User: The target is the bacterial chemotaxis methyl-accepting receptor HlyB-like 4HB MCP domain-containing protein.

Target sequence: MLVAIVVVDLVRPVSPEQRLRALRRELRVQRAAADSCLEALRLEESALRSTDEKFDSLRAVIEGYEELDPRGVPADSYDAYIDAFNAYNEAIPAREEAGETLQVNWAACREIVAMHNQLADSARALAEELGVINDAVRRVPSE

Starting nanobody, numbered sequentially: DVQLQASGGGSVQAGGSLRLSCVASQNISSIKFLGWYRQVPGSQRERVALIAGDVPFYAGSVEGRFTISRDNAKNSIYLQMNNLKPEDSAVYYCRALTGRDYWGQGTQVTVSS

Reply: Everything said here about structures and binding comes from computational prediction, not measurement.

User: What does F57L/L97W do to the nanobody?

Reply: It scores far below the starting design. Originally, Phe57 in CDR2 rests against the target's Gln30, Ala33 and Ile112, while Leu97 in CDR3 meets its Val104, Ala107 and Ala108. With both patches altered, the model cannot place the binder reliably, and neither mutation can be singled out.

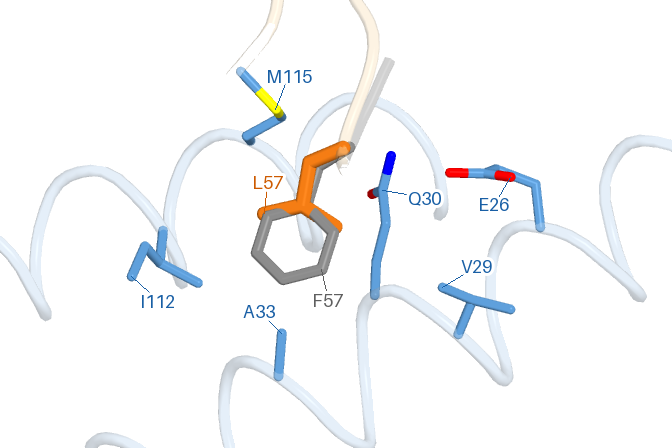
F57L near target Gln30, Ala33 and Ile112, with the old side chain gray, the new one orange and target residues blue. Here and below, any dashes link polar atoms that lie close in one sampled model; the text goes by what most predictions agree on, which may be fewer bonds.

User: How about L50N/G99M?

Reply: This pair is predicted to be severely damaging. Leu50 in CDR2 lies against target Glu111 and Met115, whereas Gly99 in CDR3 only grazes Glu100 and Val104. No dependable complex emerges. Polar asparagine may be a poor partner for methionine, though the added bulk at 99 could also matter.

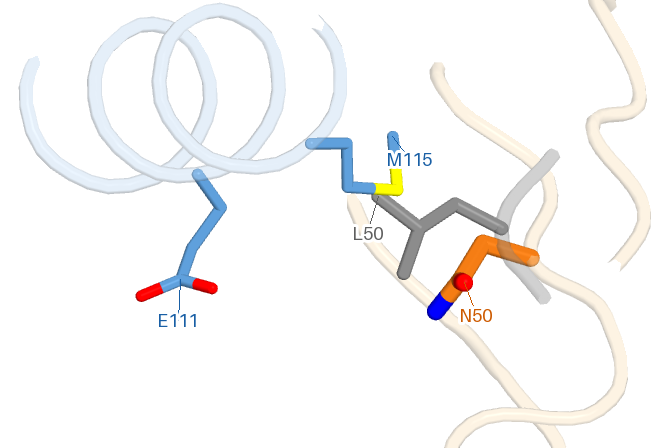
L50N beside target Glu111 and Met115.

User: And L97F alone?

Reply: It ranks much lower. Leucine's fit against target Val104, Ala107 and Ala108 gives way to an uncertain binding arrangement. Phenylalanine is also hydrophobic, so this patch probably cares about shape as well.

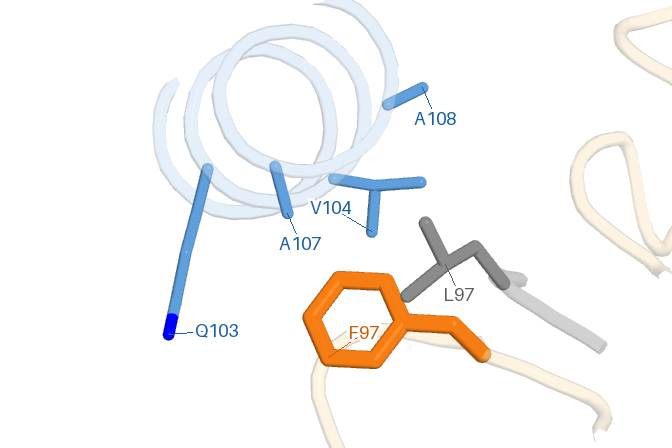
L97F with target Gln103, Val104, Ala107 and Ala108.

User: What happens with T98I/G99L in CDR3?

Reply: The variant scores below the start. Ile98 only brushes target Val104, as threonine does, while Leu99 makes fuller contact with Glu100. Elsewhere, the binder's Glu63 comes up against target Glu26, and repulsion between those negative charges may outweigh the added packing.

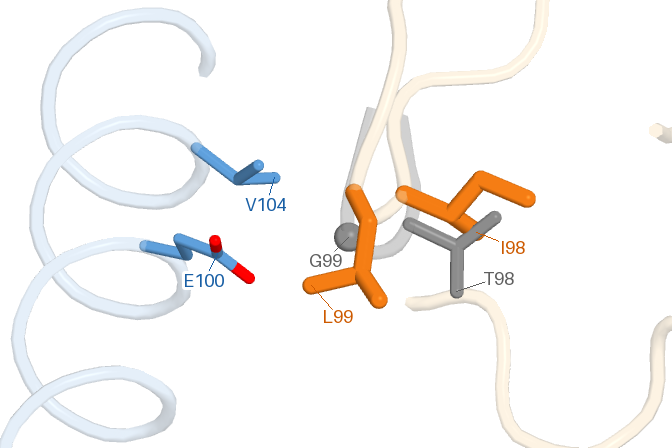
T98I/G99L near target Glu100 and Val104.

User: What about L97W by itself?

Reply: It is predicted to bind far more weakly. Tryptophan keeps target Val104 and Ala108 but misses Ala107. Target Glu111 also loses its contact with the binder's Phe33 and its salt bridge to Arg95, suggesting that the large ring disturbs neighboring interactions.

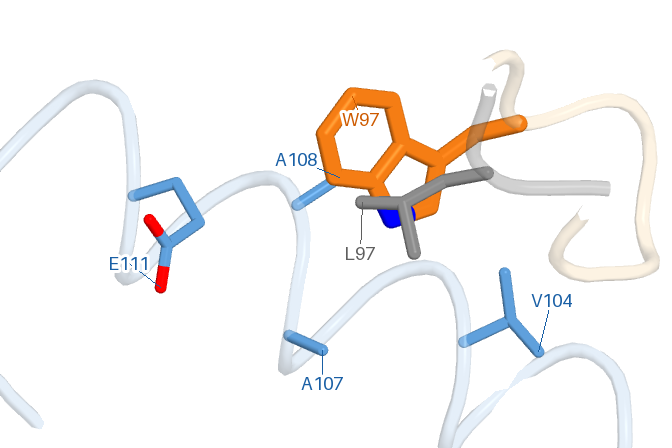
L97W among target Val104, Ala107, Ala108 and Glu111.

User: And a charged residue there, L97D?

Reply: By the model, that variant is much less likely to bind, and its placement is unresolved. Aspartate puts a negative charge where leucine covers the target's nonpolar Val104, Ala107 and Ala108, which is probably costly to bury.

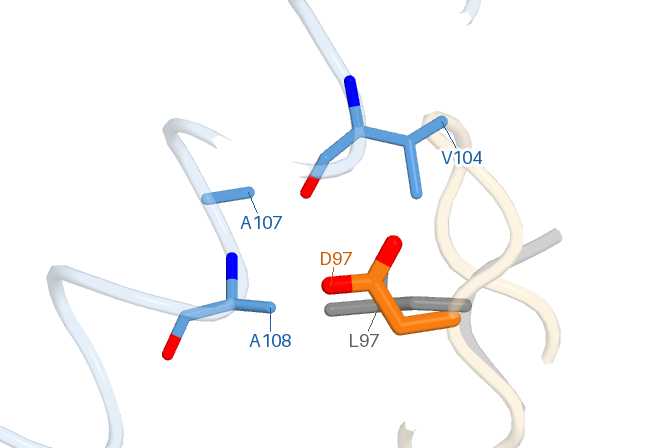
L97D, laid onto the earlier design's pose, by target Val104, Ala107 and Ala108.

User: What does A59I do in CDR2?

Reply: It ranks lower than the start. Alanine hardly reaches target Met115, while isoleucine sits against it. That looks like a good hydrophobic match, so the contacts don't explain the decline.

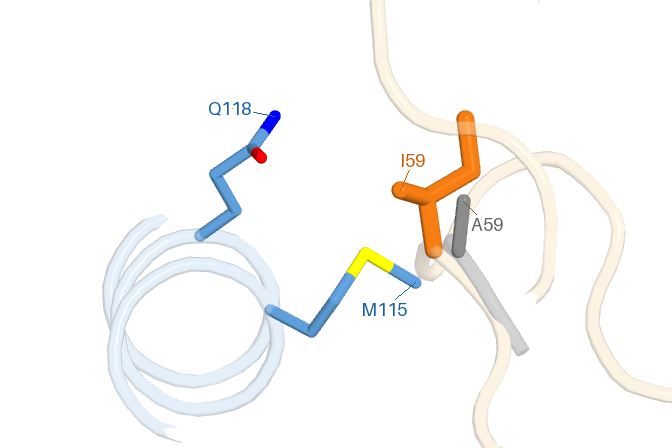
A59I near target Met115 and Gln118.

User: How does F33M/F57T fare?

Reply: It scores far lower. Phe33 in CDR1 covers target Ala108, Glu111 and Ile112, and Phe57 also meets Ile112. With flexible methionine and small, polar threonine replacing them, no reliable arrangement is found. Losing two broad rings may strip away too much packing, but their separate shares are unknown.

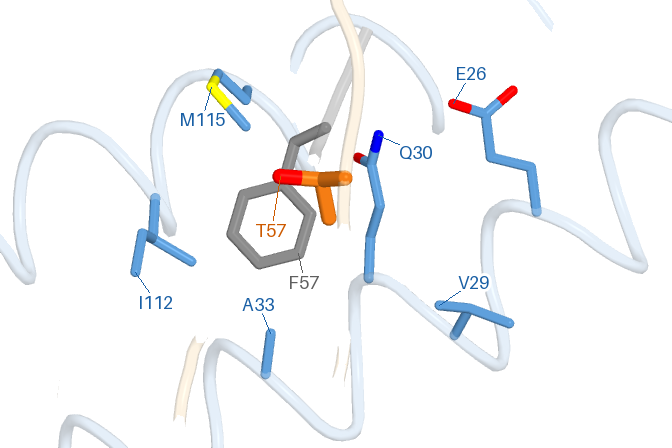
F57T near target Gln30, Ala33 and Ile112.

User: What about L50W/A52W?

Reply: The predicted damage is severe. In CDR2, Leu50 touches target Glu111 and Met115, and Ala52 touches Ile112. The model finds no convincing fit for the variant, perhaps because two tryptophans crowd the same stretch of helix.

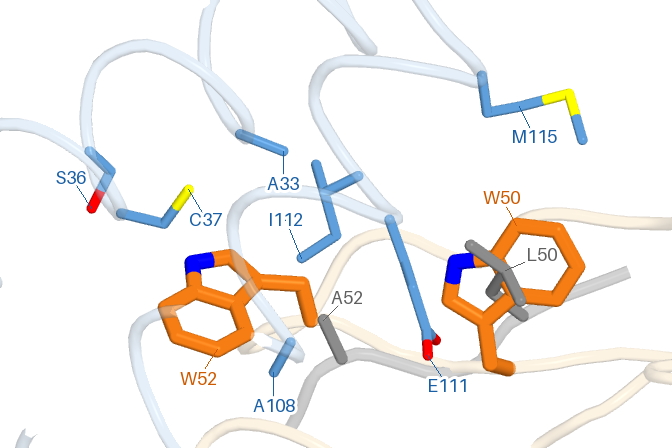
L50W/A52W with target residues including Cys37, Glu111, Ile112 and Met115.

User: And L50F/T98S?

Reply: This pair is predicted to be tolerated, ranking about level with the start, which remains the working design. Phe50 retains target Glu111 and Met115 and adds Ile112, while Ser98, like threonine, just skims Val104. Position 50 apparently has room for a moderately larger hydrophobic group.

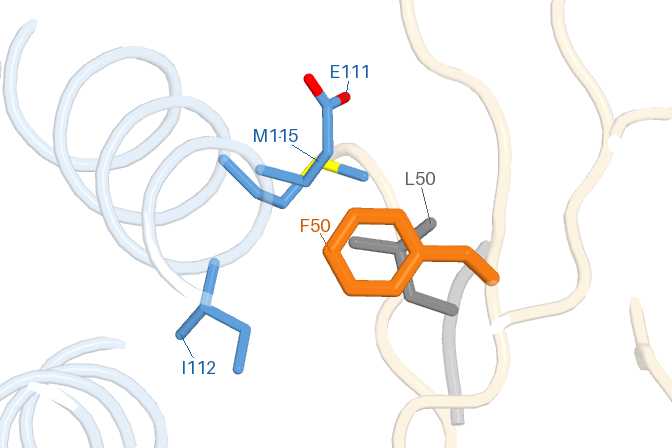
L50F against target Glu111, Ile112 and Met115.

User: What comes of I31S/Y58W?

Reply: It scores above the start and becomes the working design. In CDR2, Tyr58's backbone hydrogen bond to target Gln30 gives way to Trp58 lying against Glu26 and Leu119. The binder's Val55 gains target Val29, Gln30 and Ala33, while Phe57 leaves Ala33. Position 31 in CDR1 has no lasting contact either way, so tryptophan's broad surface is the likelier cause, although this step doesn't isolate it.

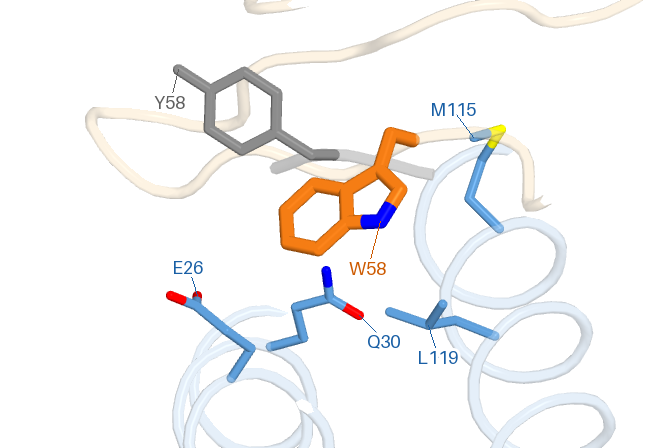
Y58W with target Glu26, Gln30, Met115 and Leu119.

User: Building on that, what does K32A/L97Y do?

Reply: It ranks far below the working design. The faint contact of CDR1 position 32 moves from target Glu44 to Val104. Tyr97 hydrogen-bonds to target Gln103 and keeps Val104 and Ala107, but loses Ala108. The binder's Arg47 gains Ala114, while Val55 loses its whole patch. The result fits the poor showing of other rings at 97, though K32A may contribute.

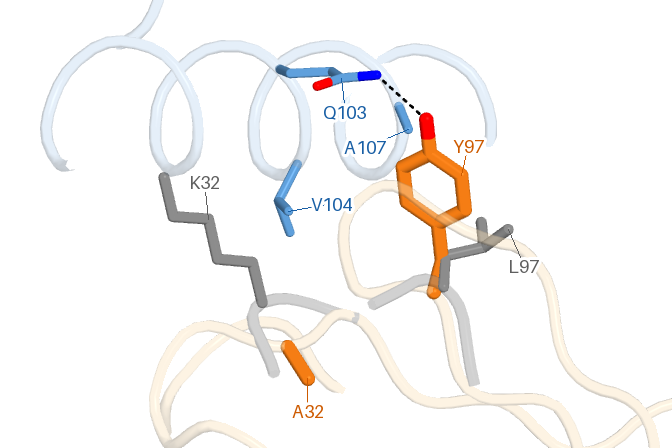
K32A/L97Y near target Gln103, Val104 and Ala107, with the old binder laid onto the new pose.

User: How about A52V/P56A in CDR2?

Reply: The model rates it much less likely to bind. Val52 touches target Ile112 as alanine does, but Pro56's backbone hydrogen bond to Gln30 disappears, leaving Ala56 grazing Glu26. The binder's Val55 loses target Gln30 and Ala33, and Phe57 trades His116 for Ala33; extra packing between Tyr37 and target Glu111 doesn't compensate. Proline's rigidity may hold this loop in shape, though valine could share the blame.

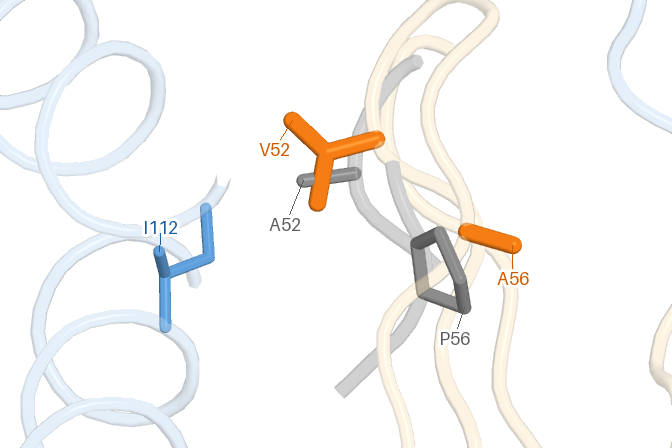
A52V/P56A with target Ile112.

User: And F33W/L50V?

Reply: Predicted binding is weaker than for the working design. Trp33 keeps phenylalanine's target partners, Ala108, Glu111 and Ile112. The shorter Val50 holds Met115 but no longer reaches Glu111, and the binder's Leu97 loses Ala107. Either the shorter reach or the larger ring could loosen the fit.

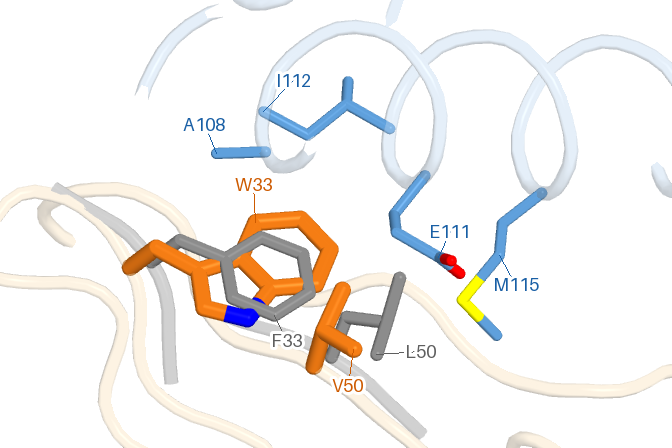
F33W/L50V by target Ala108, Glu111, Ile112 and Met115.

User: What does A52F do?

Reply: It is predicted to be advantageous and is carried into the working design. Alanine touches only target Ile112, whereas phenylalanine also reaches Cys37 on another helical stretch. The ring plausibly fills nonpolar space between them, and as the sole mutation here it earns the credit.

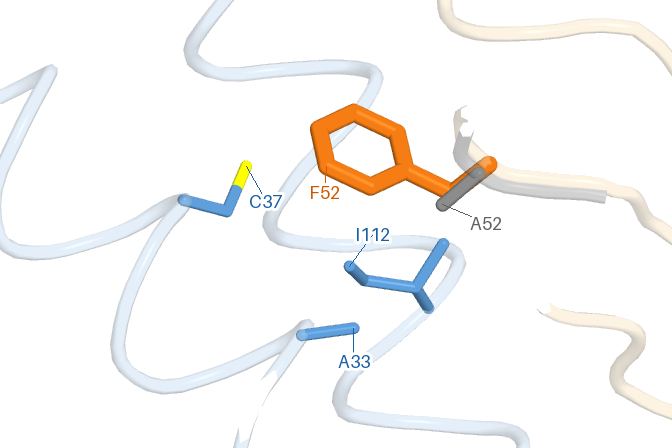
A52F with target Ala33, Cys37 and Ile112.

User: What about F33Y/R95N?

Reply: It ranks lower than the working design. Tyr33 preserves the contacts with target Ala108, Glu111 and Ile112. In CDR3, however, Arg95's salt bridge to Glu111 vanishes, Asn95 finds no stable partner, and Leu97 loses target Ala107. The missing charge pair is the likelier explanation, though tyrosine's effect isn't separated out.

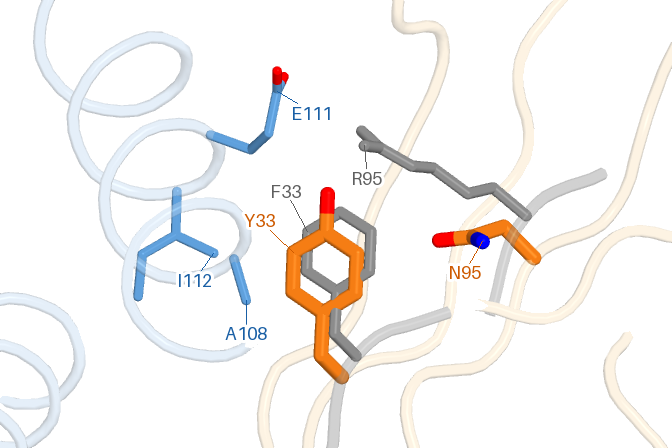
F33Y/R95N near target Ala108, Glu111 and Ile112.

User: And L50R?

Reply: It scores far below the working design. Leu50 now contacts target Glu111, Ile112 and Met115, but with arginine the model cannot settle on a complex. Despite the nearby acid, this position seems to need a hydrophobic group, and the binder's Arg47 and Arg95 already pair with Glu111.

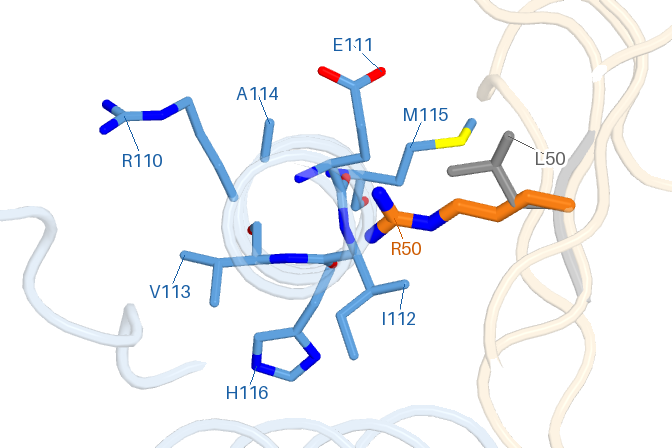
L50R, laid onto the earlier design's pose, near target Glu111, Ile112 and Met115.

User: Which design comes out best overall?

Reply: The one carrying I31S/A52F/Y58W, which ranks far above the start and has a confidently predicted interface.

Its sequence: DVQLQASGGGSVQAGGSLRLSCVASQNISSSKFLGWYRQVPGSQRERVALIFGDVPFWAGSVEGRFTISRDNAKNSIYLQMNNLKPEDSAVYYCRALTGRDYWGQGTQVTVSS

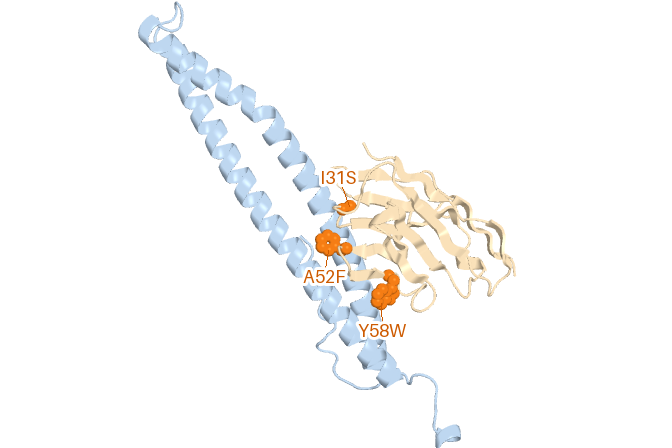
The whole final complex, with the target pale blue, the binder pale orange and the changed side chains as orange spheres.

User: What does this target want from a binder?

Reply: The predictions favor hydrophobic cover over its helices, with polar partners for its exposed charges. Target Glu111 takes salt bridges from the binder's framework Arg47 and CDR3 Arg95, plus a hydrogen bond from Tyr37. Target Arg19 pairs with the binder's Glu63.

Around target Ile112, the favored binder has phenylalanines at 33, 52 and 57, with Phe52 extending to Cys37, and leucine at 50, where phenylalanine also appears tolerated. Its Trp58 covers target Glu26 and Leu119, Val55 meets Val29, Gln30 and Ala33, and Pro56's backbone bonds to Gln30. At binder position 97, leucine suits the target's Val104, Ala107 and Ala108 better than any alternative tried.

The predictions argue against aromatic rings or aspartate at binder position 97, arginine at 50 and isoleucine at 59. On the weaker evidence of paired mutations, they also discourage removing Pro56 or Arg95, replacing Phe33 and Phe57 together, putting tryptophans at both 50 and 52, and adding bulk at 98 and 99.